# Shaping a minibinder against chorismate mutase

The target was chorismate mutase from Hyphomicrobiales, an enzyme of aromatic amino acid biosynthesis. The site comprised an exposed loop and the helical surface beside it.

Target sequence: MSSGQQSLSGLRHTIDRIDRDIVALLAERVRCLDQVIAVKTRDGLPAAIPERVEEVVAHVRAEADAVGFPPDIAEKLWRNLIDWSIAYEDRHLGGTASPAKAKS

Starting 85-residue minibinder: MSLEEKAERFIREAAKEYRRAKRRKGKPVSEREINYWKRELRKAVRTGDAEKLYLIVRYLDYHLGGRLPKLMRLAYRIVEELRAR

This is the structural model for those sequences.
């Protein structure tokens, strides 16, 4: 009877596992940002690189479409994640115009 | 008006409106970011890199297009003109 009568608690456990895996992958993504920050610092690049942002969005939409996930929702999620990621990078790049004293 | 002149008009207005959009949202204005994409837009026009131009225009459309559709239509016309070269 378990196969024909799914328990709510069983489904909640499945969702909790999925959410844990998603969070672990997001943590891995943030660790990549730390390496990206080092490269952007070396090369004098800003946190927000518009053409790369749009490449990421196009990629995520394509991945979503390939697995039957709504591309519009995937884009909305990733633009929020990208906005957070840019702010994270900004804080670690010194976010403001680098030492204003050095430029003045 | 040359393509380069259209692009400079777009770049100037986009930078002004991007600063306004950031201020409206209570967010800091990053002049480093603005200077980056202004430079890259100019470079894309100069070198004929229509796909880079398109990507930067898409980014600006995401931030400005809901309030400034005429400005973004100009931007897409510049992309199309560059593609036609």
């Amino acid at each position: 009877m378990s196969s024909g009568q799914q328990s709510l608690s069983g489904l909640r456990h499945t969702i909790d596992r999925i959410d844990r895996d998603i969070v672990a992958l997001l943590a891995e993504r943030v660790r990549c940002l730390d390496q990206v920050i080092a490269v952007k610092t070396r090369d004098g690049l800003p946190a927000a690189i518009p053409e790369r942002v749009e490449e990421v969005v196009a990629h995520v939409r394509a991945e979503a479409d390939a697995v039957g996930f709504p591309p519009d929702i995937a884009e909305k999620l990733w633009r929020n994640l990208i906005d957070w990621s840019i702010a994270y990078e900004d804080r670690h790049l010194g976010g403001t115009a680098s030492p204003a004293k050095a430029k003045s | 008006m040359s393509l380069e002149e259209k692009a400079e008009r777009f770049i100037r207005e986009a930078a002004k409106e991007y600063r306004r959009a950031k201020r409206r949202k209570g967010k800091p204005v990053s002049e480093r970011e603005i200077n980056y994409w202004k430079r890259e837009l100019r470079k894309a026009v100069r070198t004929g890199d229509a796909e880079k131009l398109y990507l930067i225009v898409r980014y600006l459309d995401y931030h400005l297009g809901g309030r400034l559709p005429k400005l973004m239509r100009l931007a897409y016309r510049i992309v199309e003109e560059l593609r036609a070269r």

Nothing was measured in a lab: every structure and outcome came from computational prediction. Each candidate was made from the running best and compared with it. Substituted residues always belong to the binder.

## The acidic helix and neighboring loop

The first candidate changed Leu55 to Lys and Met72 to Phe. Leu55 had rested against target Glu51 and Glu54, while Met72 had no steady contact. Computed binding went down, and the candidate was dropped. No reliable pose emerged; possibly leucine's packing mattered more than a complementary charge.

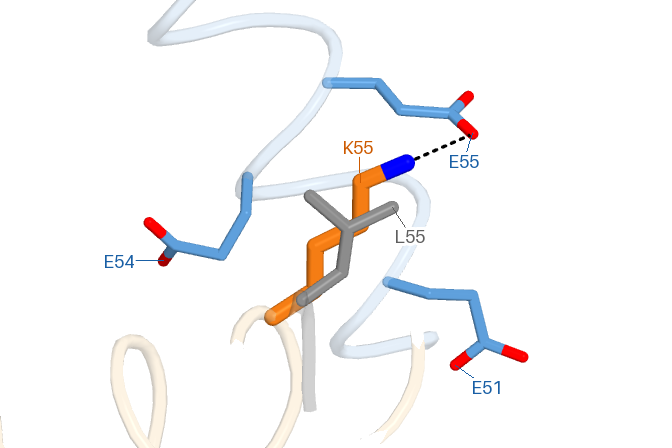
Leu55 to Lys near target Glu51, Glu54 and Glu55, with the old side chain gray, the new orange and the target blue. The close-ups each come from a single predicted structure, whose polar contacts are dashed; a bond that most other predictions lack is treated as absent in the text.

Next came Tyr36 to Phe, Glu51 to Arg and Arg58 to Lys. Tyr36 had covered target Leu45, Pro46, Ile49 and Pro50 and hydrogen-bonded to target Glu51. Arg58 had paired with target Glu54, and the binder's Glu51 had no regular partner. Predicted binding was improved, making this the running best. Phe36 kept the nonpolar contacts without the hydrogen bond, Lys58 touched Glu54 without a salt bridge, and Arg51 bridged to target Glu55. Reversing a negative charge near an acidic surface plausibly helped, though no substitution was isolated.

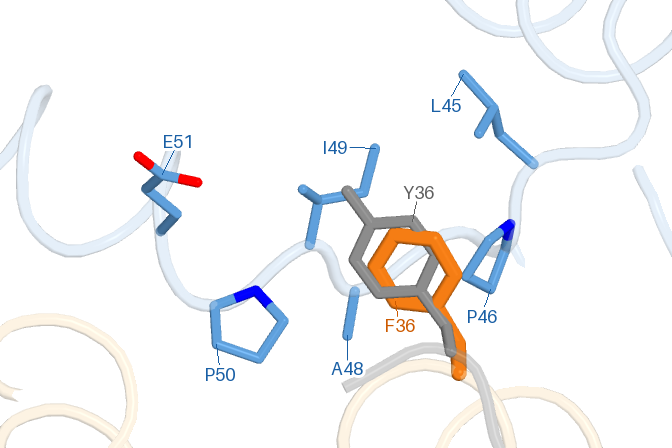
Tyr36 to Phe beside target Leu45, Pro46, Ile49, Pro50 and Glu51.

Lys52 to Thr and Ile56 to Phe altered residues lying against target Glu51 and Pro50, respectively. The pair scored far below the running best and could not be placed reliably. Lost charge or crowding at the proline may have been responsible.

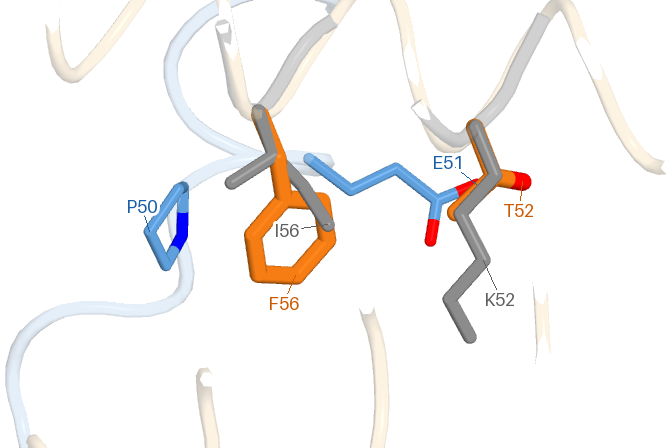
Ile56 to Phe and Lys52 to Thr near target Pro50 and Glu51.

## The periphery and the contact helices

Arg67 to Lys, Leu68 to Ala and Ala75 to Gly involved loop and fourth-helix positions without steady target contacts. Predicted binding was essentially unchanged, and none was kept. The replacements also stayed clear of the target.

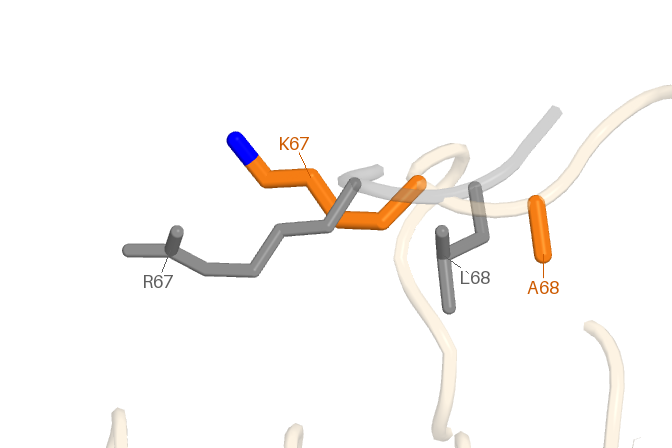
Arg67 to Lys and Leu68 to Ala, with no target residue close enough to draw.

Trp37 to Gln and Arg51 to Tyr replaced a ring against target Pro50 and the partner of target Glu55. Computed binding fell sharply, leaving no dependable pose. Losing either nonpolar cover or charge pairing could explain the rejection.

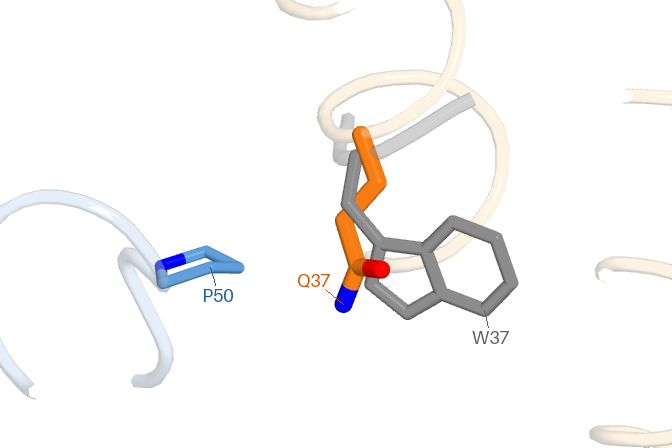
Trp37 to Gln beside target Pro50.

Another candidate combined Val29 to Glu, Lys58 to Arg and Tyr62 to Thr. Val29 had no lasting contact, Lys58 touched target Glu54, and Tyr62 lay on target Arg79 while hydrogen-bonding to Asp83. It came out behind in the prediction. Arg58 gained a salt bridge to target Glu75, but Thr62, probably too short, kept only the Arg79 contact.

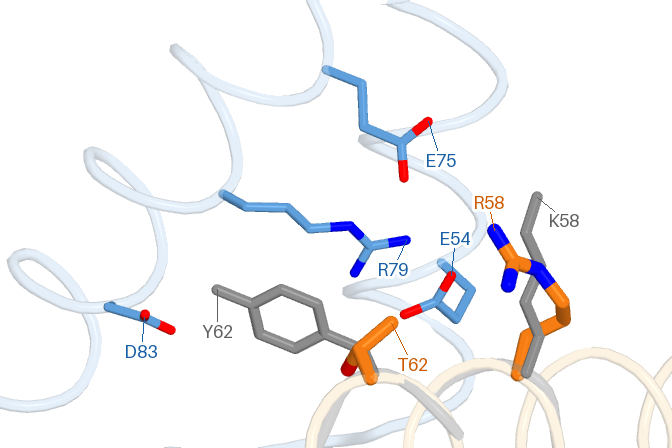
Lys58 to Arg and Tyr62 to Thr among target Glu54, Glu75, Arg79 and Asp83.

## The loop backbone and nearby glutamates

Arg32 to Lys, Phe36 to Met and Arg51 to Met were tried together. The original residues had hydrogen-bonded to the target's Gly44 backbone, covered its nonpolar loop and paired with its Glu55, respectively. Predicted binding was greatly reduced, and the pose became uncertain. Flexible methionine may have replaced a flat ring or a charge poorly.

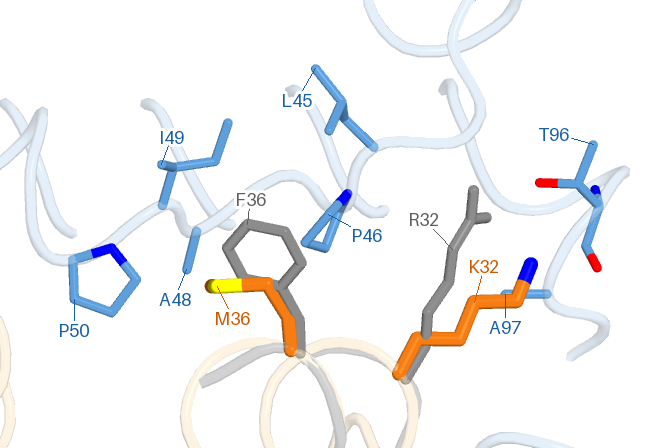
Phe36 to Met and Arg32 to Lys, laid onto the earlier pose, near target Leu45, Pro46, Ile49 and Pro50.

Glu33 to Gln came with His63 to Phe and Ala75 to Gly. Glu33 had touched target Ala48, His63 had grazed target Asp83, and Ala75 had no steady partner. Computed binding went up, and all three were carried forward. Gln33 packed against target Pro46 and Ala48 and hydrogen-bonded to the Ala48 backbone, while Tyr62 added packing on target Asp83. Phe63 and Gly75 made no persistent contact. An amide can donate a hydrogen bond where a carboxylate cannot, making Gln33 a likely, though unproven, contributor.

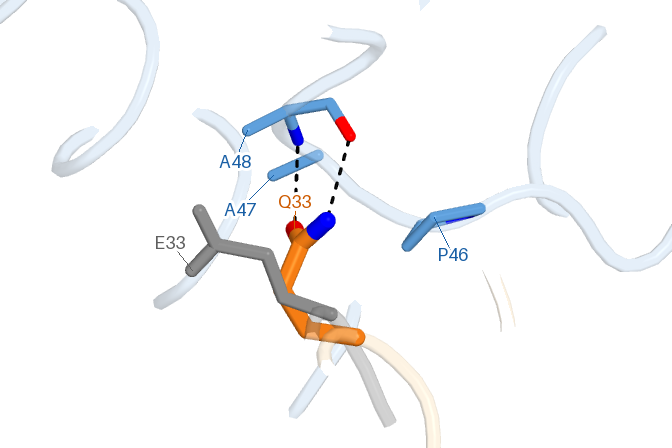
Glu33 to Gln beside target Pro46, Ala47 and Ala48.

The next substitutions were Glu40 to Asp, Arg51 to Asn and Lys52 to Arg. Glu40 had sat near the like-charged target Glu51, with which Lys52 formed a salt bridge; Arg51 lacked a steady partner in this model. The set was predicted to impair binding severely and gave no trustworthy pose. Less positive charge or altered side-chain reach may have unsettled the pairing.

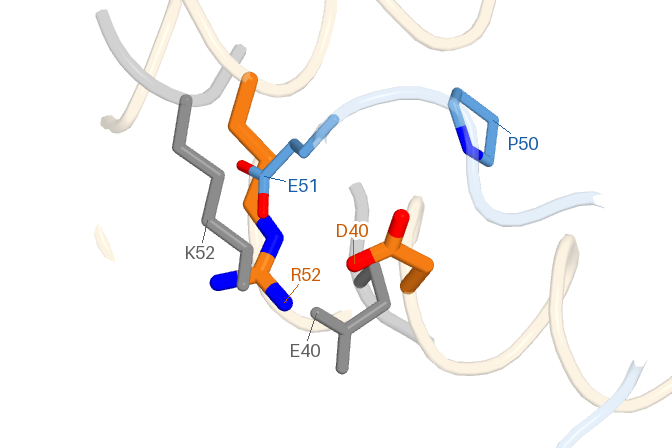
Lys52 to Arg and Glu40 to Asp near target Pro50 and Glu51.

Arg32 to Asp and Tyr59 to Gly followed. Arg32 now hydrogen-bonded to the target's Leu45 backbone, and Tyr59 spanned target Pro50, Val53 and Glu54. This candidate came out far behind in the prediction, without a settled pose. Glycine probably left a cavity and loosened the helix, while aspartate added negative charge.

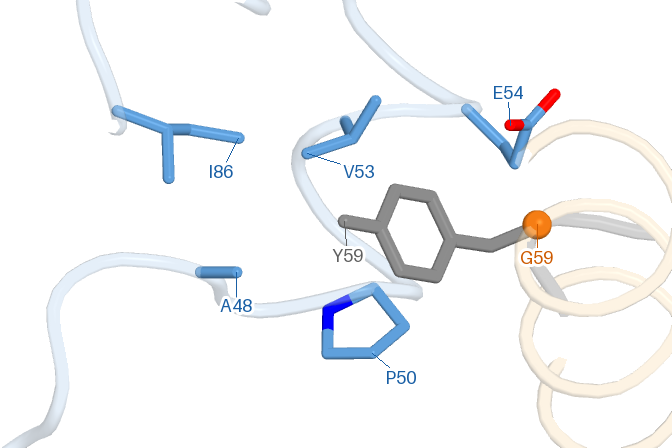
Tyr59 to Gly, laid onto the earlier pose, near target Pro50, Val53 and Glu54.

Arg32 to Gln was then joined by Leu55 to Phe and Ile56 to Val. Besides that backbone bond, this affected Leu55's packing on target Glu51 and Glu54 and Ile56's glancing contact with target Pro50. Predicted binding was reduced. Gln32 bonded to the target's Gly44 backbone, Phe55 additionally reached target Glu55, and Val56 packed against Pro50, which Trp37 no longer covered. These contacts did not clearly explain the decline.

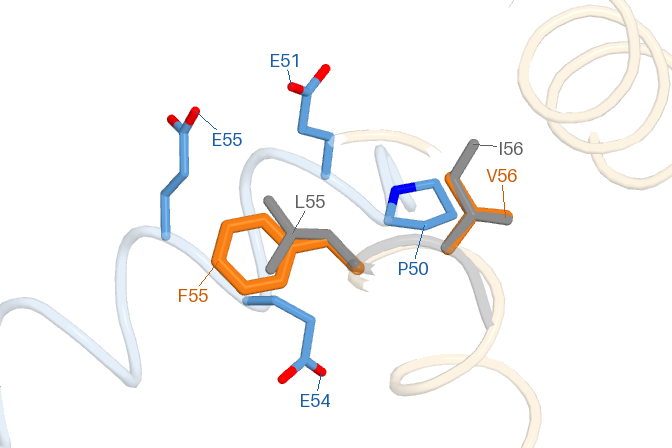
Leu55 to Phe and Ile56 to Val facing target Pro50, Glu51, Glu54 and Glu55.

Gln33 to Val, Lys52 to His and Tyr62 to Ser changed the partners of the target's Ala48 backbone, Glu51 and Asp83, respectively. Computed binding dropped steeply, and no convincing pose remained. The shorter replacements probably could not sustain those polar contacts.

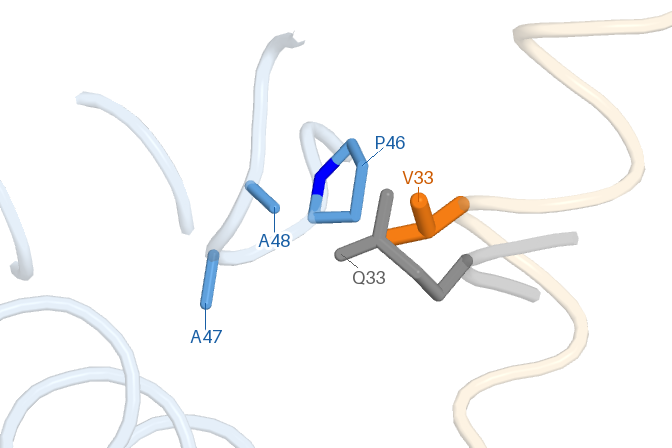
Gln33 to Val, laid onto the earlier pose, beside target Pro46, Ala47 and Ala48.

## The scaffold and the edges of the site

Ala7 to Leu, in the first helix, was paired with Leu68 to Ala, in a loop. Neither original residue had steady target contacts. The candidate scored above the running best and replaced it. Neither new residue engaged the target, and Trp37 lost its packing on target Pro50, so contacts did not explain the gain. An effect on the binder's own fold was possible.

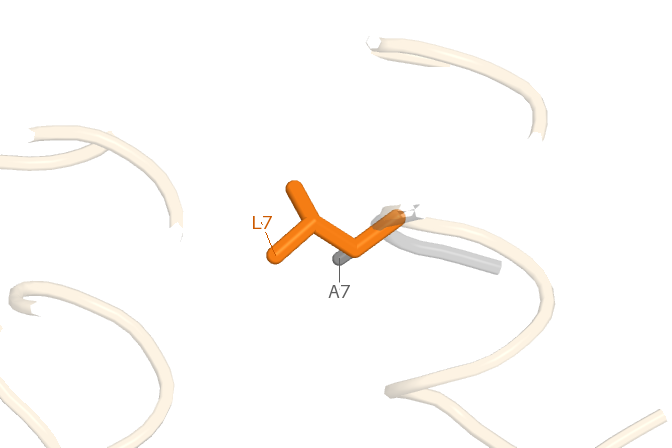
Ala7 to Leu, with no target residue close enough to draw.

Arg32 to Lys, Leu55 to Met and Tyr62 to Arg came next. Arg32 had only brushed target Gly44, Leu55 lay on target Glu51 and Glu54, and Tyr62 engaged target Arg79 and Asp83. Predicted binding was much reduced. Lys32 added packing on target Gly44 and Leu45, and Met55 reached target Glu55. However, Arg62 lost Asp83 and put positive charge beside Arg79, while Lys52 lost its salt bridge. Those costs probably outweighed the extra packing.

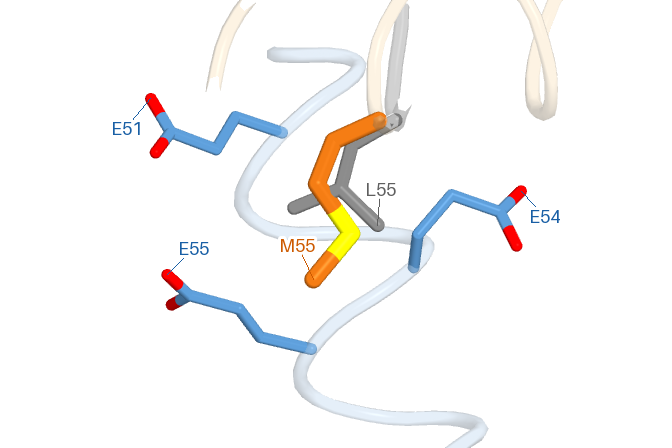
Leu55 to Met near target Glu51, Glu54 and Glu55.

One candidate carried Lys27 to Ile, Gln33 to Ala and Tyr62 to Phe. Lys27 had no regular partner, whereas Gln33 and Tyr62 hydrogen-bonded to target Ala48 and Asp83. It scored far below the running best and lacked a credible pose. Phenylalanine retained the ring, hinting that the hydroxyl mattered, although losing Gln33's amide could equally have been responsible.

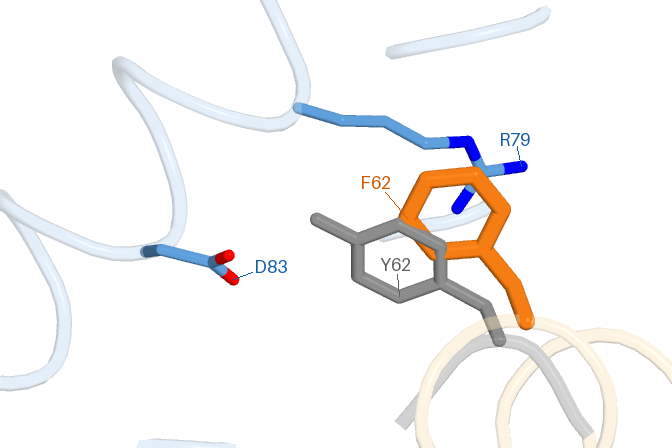
Tyr62 to Phe beside target Arg79 and Asp83.

Arg32 to Glu, Arg51 to Trp and Tyr62 to Gln altered residues that had skimmed target Gly44, bridged to target Glu55 and engaged target Arg79 and Asp83, respectively. Computed binding went down heavily, with the pose unresolved. A more negative binder probably suited this acidic site poorly.

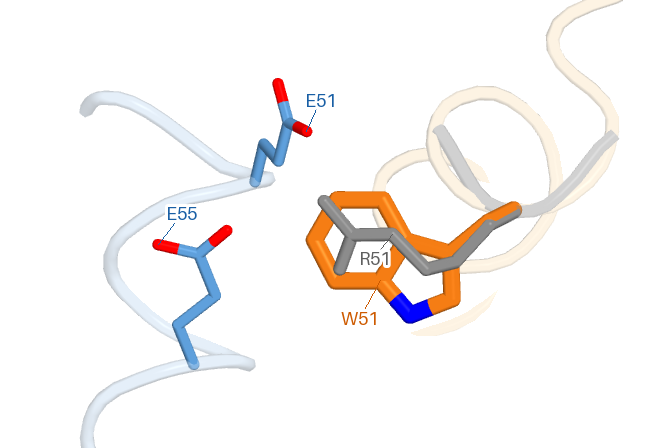
Arg51 to Trp, laid onto the earlier pose, near target Glu51 and Glu55.

Arg32 to His and Arg51 to His revisited the Gly44 and Glu55 contacts, while Tyr59 to Ser changed the residue spanning target Pro50, Val53 and Glu54. Together they were predicted to impair binding greatly, and placement was unreliable. Histidine is mostly uncharged, and serine probably could not fill tyrosine's space.

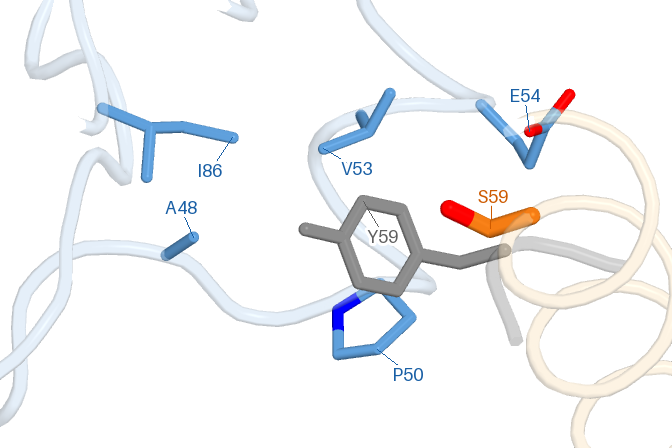
Tyr59 to Ser near target Pro50, Val53 and Glu54.

Gln33 to Ser, Phe36 to Tyr and Lys58 to Arg changed the partners of target Ala48, the nonpolar loop and Glu54, respectively. The prediction put this candidate far behind. Tyr36 regained its hydrogen bond to target Glu51 but left Leu45, and Arg58 paired with target Glu54 again. Ser33 merely grazed target Pro46, and Lys52 lost its salt bridge. The restored bonds apparently could not offset these losses.

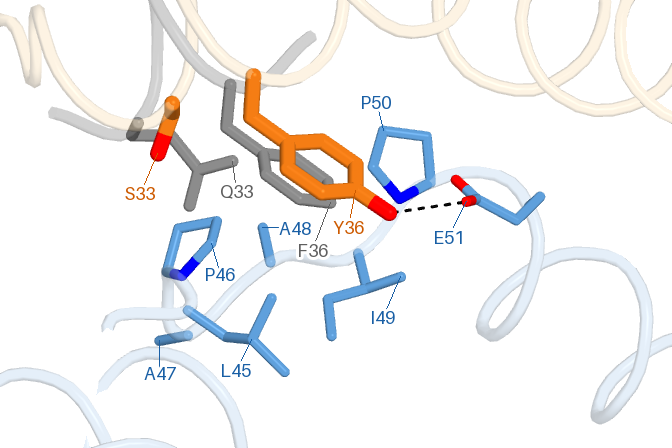
Phe36 to Tyr and Gln33 to Ser along target Leu45 through Glu51.

## What the target wants

The best design was the candidate that introduced Leu7 and Ala68, retaining Gln33, Phe36, Arg51, Lys58, Phe63 and Gly75. It scored far above the start, with a confidently predicted interface.

Final sequence: MSLEEKLERFIREAAKEYRRAKRRKGKPVSERQINFWKRELRKAVRTGDARKLYLIVKYLDYFLGGRAPKLMRLGYRIVEELRAR

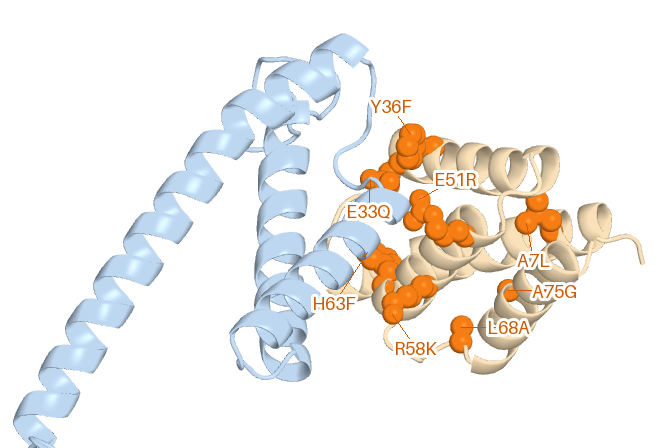
The final complex, with the target pale blue, the binder pale orange and side chains differing from the start as orange spheres.

Because substitutions came in groups, individual preferences remained inferences. At the target's loop, the predictions favored an amide at binder position 33 for the Ala48 backbone and phenylalanine at 36 across Leu45, Pro46, Ile49 and Pro50. Along the adjoining helix, they favored Leu55, Ile56 and Tyr59 for packing, Lys58 against target Glu54, and positive Arg51 and Lys52 for target Glu55 and Glu51. Binder Tyr62 supplied both a ring against target Arg79 and a hydroxyl for target Asp83.

The predictions disfavored candidates that shortened Gln33, Tyr59 or Tyr62, removed positive charge at 51 or 52, made position 32 acidic, or put arginine at 62 beside the target's Arg79.